Target, a bacterial histidine triad (HIT) family protein: MENCLFCKIISGEIPSQKVYENEYVYAFRDINPQAPVHVLVIPKKHVSSLDDTAGSTDTELAECLRAIRVIAAHENLAGGYRVVSNCGDDACQSVHHLHFHILGGRKMAEQMA

Starting nanobody: QVQLQESGGGLVAAGGSLRLSCAASGNVSRIVYVGWYRQAPGKERELVASISSNGPTSYADSVKGRFTISRDNAKNTVYLAMASLKPEDTAVYYCAALVLPAGAPYFSWSEIELYWGQGTQVTVSS

The target site runs along loop residues G12 to K18 and D30 to P33, plus S94 and V95. Beside them, helix residues L5, F6 and I9 and strand residues F28 and L40 form a hydrophobic patch, bordered by R29.

Numbering is sequential along each chain, with no antibody scheme. Swaps always change the binder, and each candidate is built on the reference, the best design so far. Every structure and binding verdict here is computed from a modelled interface, not measured.

## Candidate 1

Q: Were the binder to carry F107Y+W109L, how would it fare?

A: Likely worse than the reference. In CDR3, F107 touches target Q34, while W109 covers the hydrophobic patch and hydrogen-bonds to target D30. The variant has no reliable pose. Leucine's smaller size and missing ring NH may be responsible, but neither swap is tested alone.

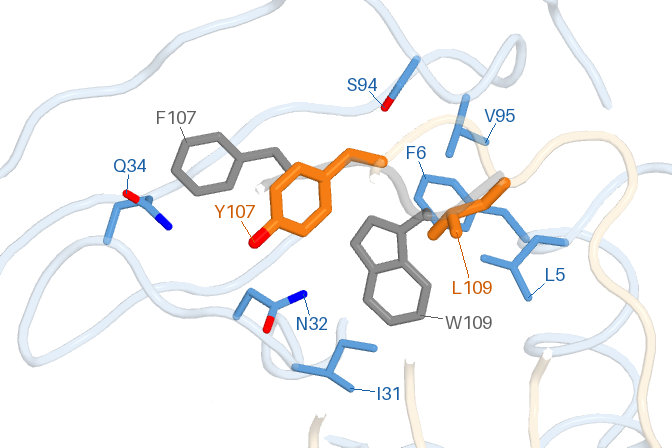
W109L and F107Y near target L5, F6, I31 and Q34, with old side chains gray, new ones orange and target residues blue. In every panel, a dashed line is a polar contact in that particular model; the discussion ignores those that don't recur across predictions.

## Candidate 2

Q: Does L100G give the target a stronger partner?

A: No, a predicted equivalent. CDR3's L100 only grazes target N32, and glycine makes no steady contact. Nearby, binder Y106 loses its hydrogen bonds while F107 and S108 gain others, perhaps an even trade.

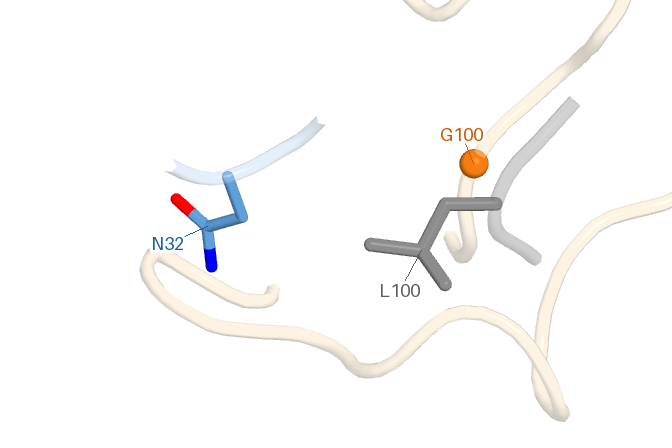
L100G beside target N32.

## Candidate 3

Q: On a budget that covers only improvements, does Y33T+L98W+L100R qualify?

A: It doesn't; predicted binding is flat. The pose shifts: CDR1 position 33 leaves target Q17 and CDR3 position 98 leaves target I14 and P15, both settling on target I31. R100 finds no steady partner. The new contacts appear to offset the old.

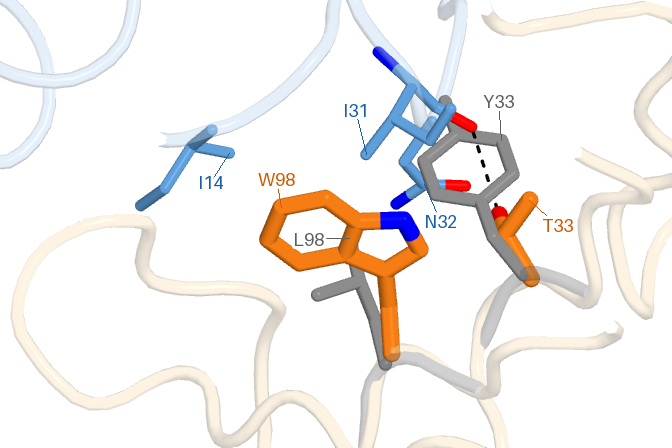
Y33T and L98W near target I14, I31 and N32, with the old binder overlaid on the new pose.

## Candidate 4

Q: How would L98I+W109F+S110V fare?

A: Likely worse, with no dependable pose. Binder L98 normally rests on target I14 and P15, and S110 brushes target L5, S94 and V95. Phenylalanine keeps position 109 aromatic but cannot hydrogen-bond to target D30, one possible cause among these swaps.

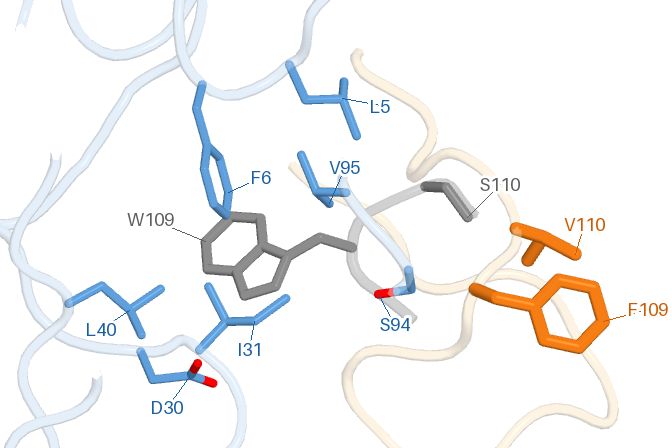
W109F and S110V overlaid on the earlier pose, near target F6, D30 and S94.

## Candidate 5

Q: Does L98A make a stronger partner?

A: No, a weaker one is predicted, and its placement is uncertain. This lone swap removes most of the side chain lying against target I14 and P15. Since tryptophan was tolerated in a shifted pose, the position probably needs hydrophobic bulk.

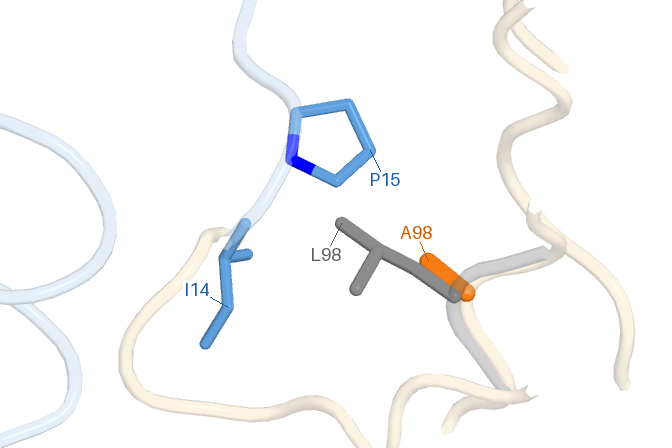
L98A overlaid on the earlier pose, by target I14 and P15.

## Candidate 6

Q: Does I51T+S110T earn a place in the budget?

A: It does; predicted binding goes up, and this becomes the reference. CDR2 position 51 has no steady target contact either way. Threonine's extra methyl may explain why position 110 now packs on target S94. Binder P56 also gains target R29, while Y106 releases target Q34. Neither swap can claim sole credit.

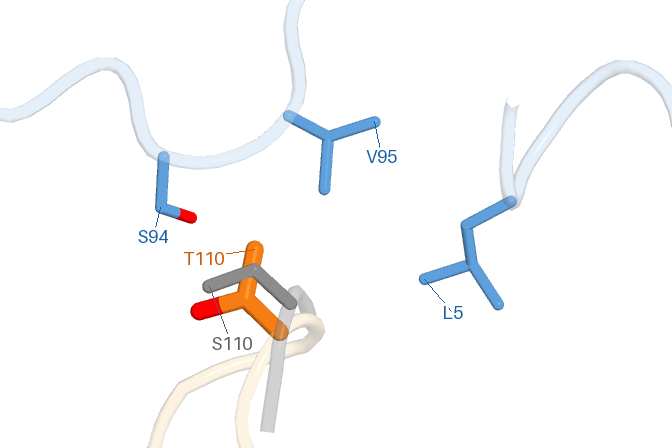
S110T near target L5, S94 and V95.

## Candidate 7

Q: What would Y33D+L98A+I112P do?

A: Likely far worse than the reference, with no trustworthy pose. Binder Y33 and L98 had flanked target P15, and CDR3's I112 had rested on target I31. L98A already hurts alone; adding a charge and a backbone-constraining proline may compound the loss.

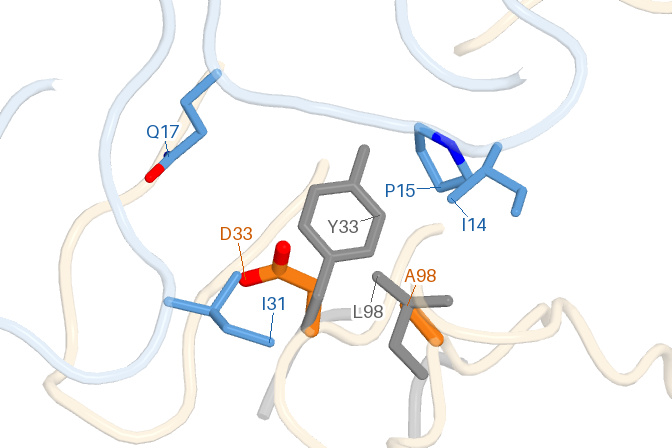
Y33D and L98A overlaid on the earlier pose, near target I14, P15 and Q17.

## Candidate 8

Q: Is S108R a stronger partner?

A: Yes, by prediction, and it is carried forward. This CDR3 serine has no steady contact, and arginine merely skims target S94. The contacts do not explain the gain.

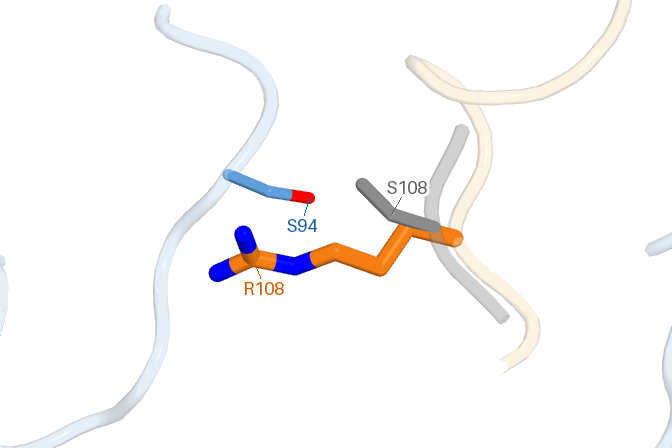
S108R beside target S94.

## Candidate 9

Q: Is L100Y worth paying for?

A: It is; predicted binding rises, giving a new reference. Leucine has no lasting contact here, whereas tyrosine packs on target I31. Its broad ring plausibly reaches a hydrophobic surface that leucine, glycine and arginine miss.

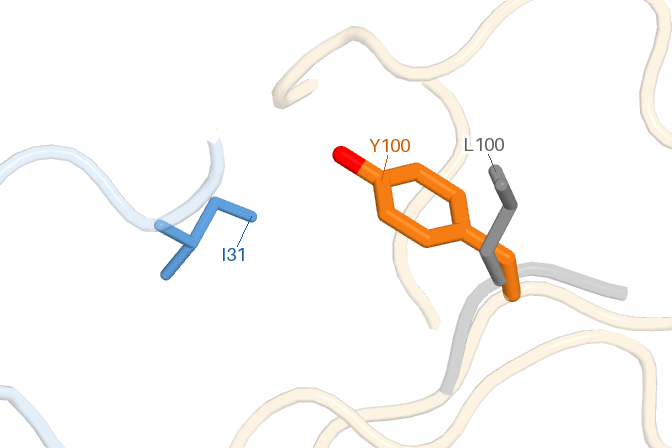
L100Y beside target I31.

## Candidate 10

Q: Were the binder to carry P56V+L98E+F107Y, how would it compare?

A: Likely far worse, and the model cannot place it with confidence. In the reference, CDR2's P56 contacts target Q17 and R29, and F107 holds target N32. Glutamate at 98 would bring charge against nonpolar target I14 and P15, a plausible but unisolated cause.

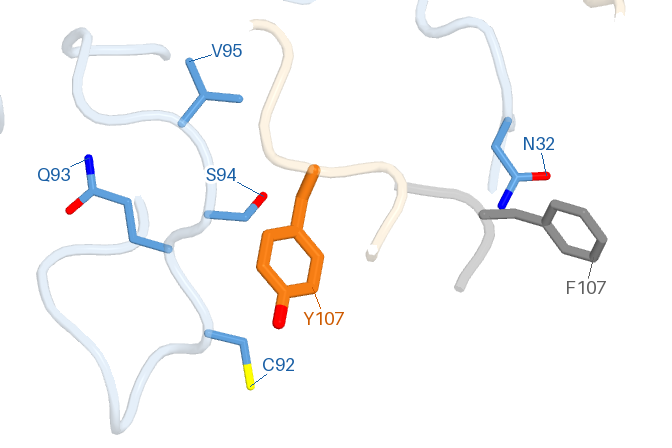
F107Y overlaid on the earlier pose, near target N32, S94 and V95.

## Candidate 11

Q: Does L98R+Y100R+L114I strengthen the pairing?

A: No, it is predicted to be much weaker, with no settled pose. CDR3's L98 and L114 had shared target I14 and P15, and Y100 had covered target I31. The arginines put charge where hydrophobic packing was, which probably suits these surfaces poorly.

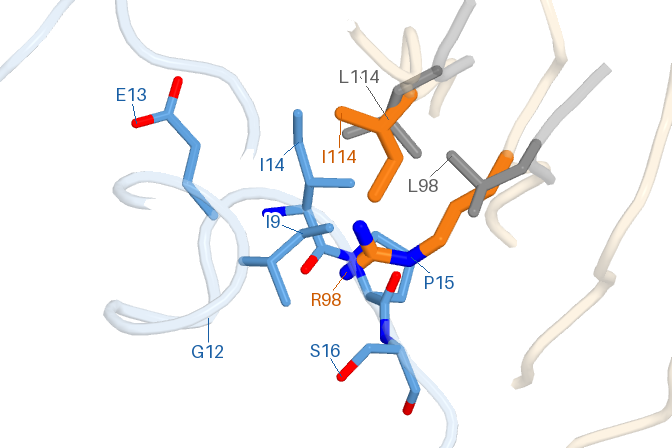
L98R and L114I overlaid on the earlier pose, near target I14 and P15.

## Candidate 12

Q: Does S52E+I112R make the cut?

A: It doesn't; predicted binding falls sharply, and no clear pose emerges. CDR2's S52 had hydrogen-bonded to target Q17, and I112 had packed on target I31. Either long, charged replacement could crowd its site.

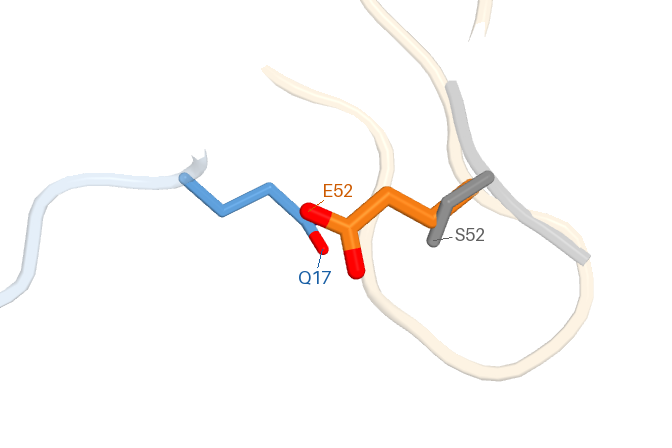
S52E overlaid on the earlier pose, by target Q17.

## Candidate 13

Q: How would F107Y+R108S+T110G compare with the reference?

A: Likely far worse. Y107 keeps the backbone hydrogen bond to target N32 but loses the packing. G110 trades packing on target S94 for a backbone hydrogen bond, and S108 still just brushes it, undoing an earlier gain. Binder L98 and L114 slip off target P15, and Y100 off target I31, suggesting a loosened CDR3.

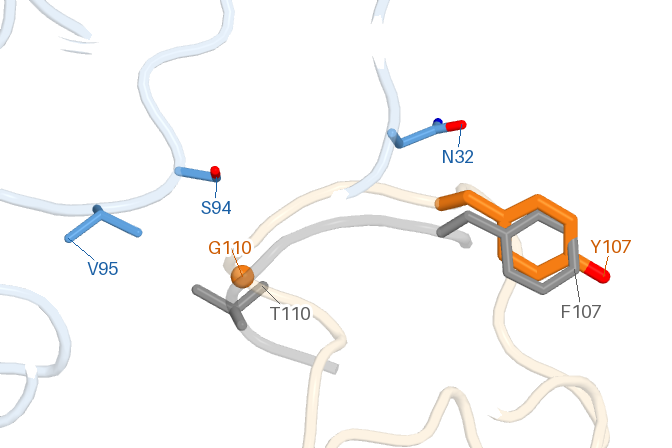
T110G and F107Y near target N32, S94 and V95.

## Candidate 14

Q: Would the target find a stronger partner in N54G+T110S+I112L?

A: No, a far weaker one is expected. Packing fades to a graze both between CDR2 position 54 and target P33 and between position 110 and target S94. L112 still meets target I31, but binder Y100 leaves it to hydrogen-bond with target N32. Small packing losses may be adding up.

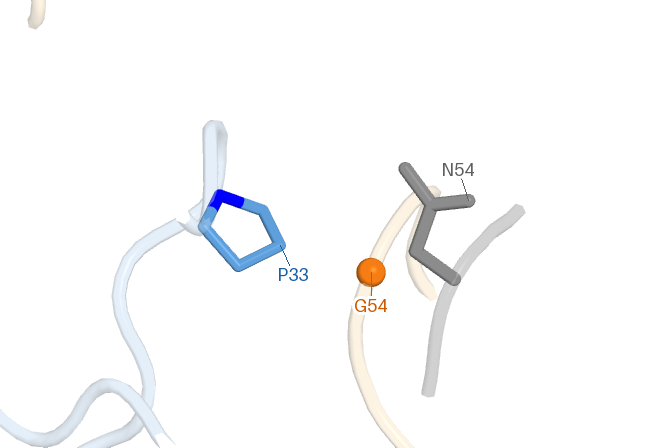
N54G beside target P33.

## Candidate 15

Q: Should the budget stretch to R30L+S52Q?

A: No; predicted binding drops steeply, and the pose is unresolved. Leucine cannot replace the hydrogen bond from CDR1's R30 to target N32. Glutamine, like glutamate earlier, may be too long for serine's place beside target Q17, though neither is tested alone.

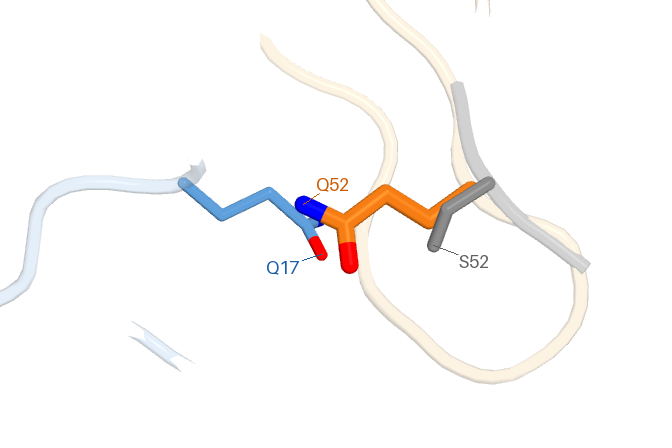
S52Q overlaid on the earlier pose, by target Q17.

## Candidate 16

Q: Were the binder to carry Y33S+P56A+F107P, how would it fare?

A: Likely far better, and it becomes the reference. Position 33 trades packing on target P15 and Q17 for a hydrogen bond to Q17. A56 packs on Q17, giving up proline's backbone bond and its contact with target R29. P107 loses the backbone bond to target N32 but packs on both I31 and N32.

Binder Y37 and S50 gain hydrogen bonds to the backbone of target G12 and S16, respectively, and L47 reaches target P15. Binder S52 loses its hydrogen bond, and N54 and Y100 their packing. Smaller side chains may let the target loop nestle closer, but the credit belongs to the set.

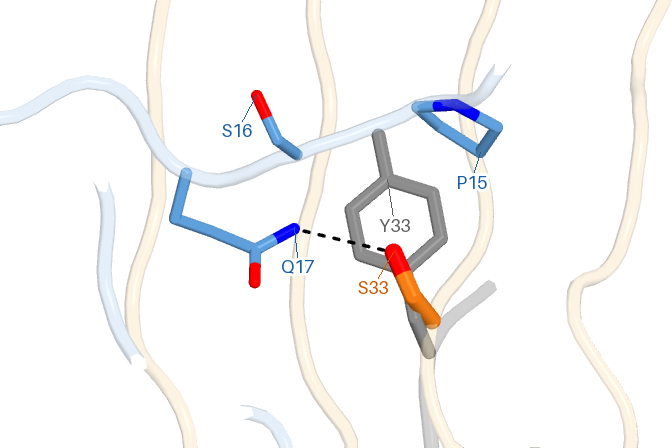
Y33S near target P15, S16 and Q17.

## Candidate 17

Q: Does S58P+I112L give the target a stronger partner?

A: No, a much weaker one is predicted. In CDR2, P58 still packs on target Q17 but loses serine's hydrogen bond to the target K18 backbone, and binder S33 and S50 lose theirs to Q17. L112 packs on target I31, which isoleucine only brushed. The disrupted polar network seems the likelier cause.

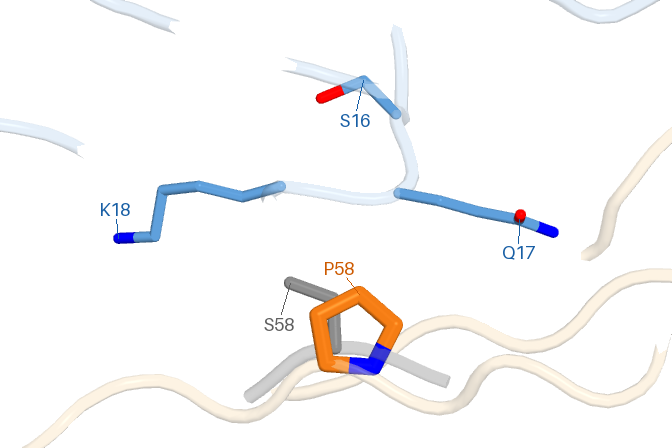
S58P near target S16, Q17 and K18.

## What the target wants

Candidate 16 is the best overall, predicted to bind far better than the start through a confidently modelled interface. It carries Y33S+I51T+P56A+L100Y+F107P+S108R+S110T.

Final sequence: QVQLQESGGGLVAAGGSLRLSCAASGNVSRIVSVGWYRQAPGKERELVASTSSNGATSYADSVKGRFTISRDNAKNTVYLAMASLKPEDTAVYYCAALVYPAGAPYPRWTEIELYWGQGTQVTVSS

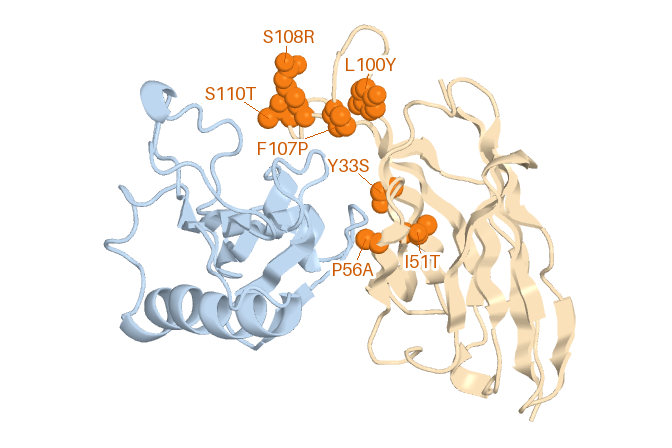
The final complex, with the target pale blue, the binder pale orange and side chains that differ from the start as orange spheres.

The predictions favor tryptophan at binder position 109, spread over the target's hydrophobic patch and D30. They favor nonpolar bulk around target I14 and P15, supplied by binder L98 with help from L114 and framework residues Y37 and L47. Around target S16 to K18 they favor small side chains: binder S33, S50 and S58 for hydrogen bonds, S52 and A56 for close packing.

Binder V32, Y106 and P107 cover target I31 and N32, and T110 packs on target S94. R108 and Y100 each improve predicted binding when introduced, although neither has a firm final contact.

The predictions argue most directly against shrinking position 98 to alanine. On evidence from combined swaps only, they also disfavor charge at 98, replacing W109, lengthening S52, trimming T110 and putting proline at 58.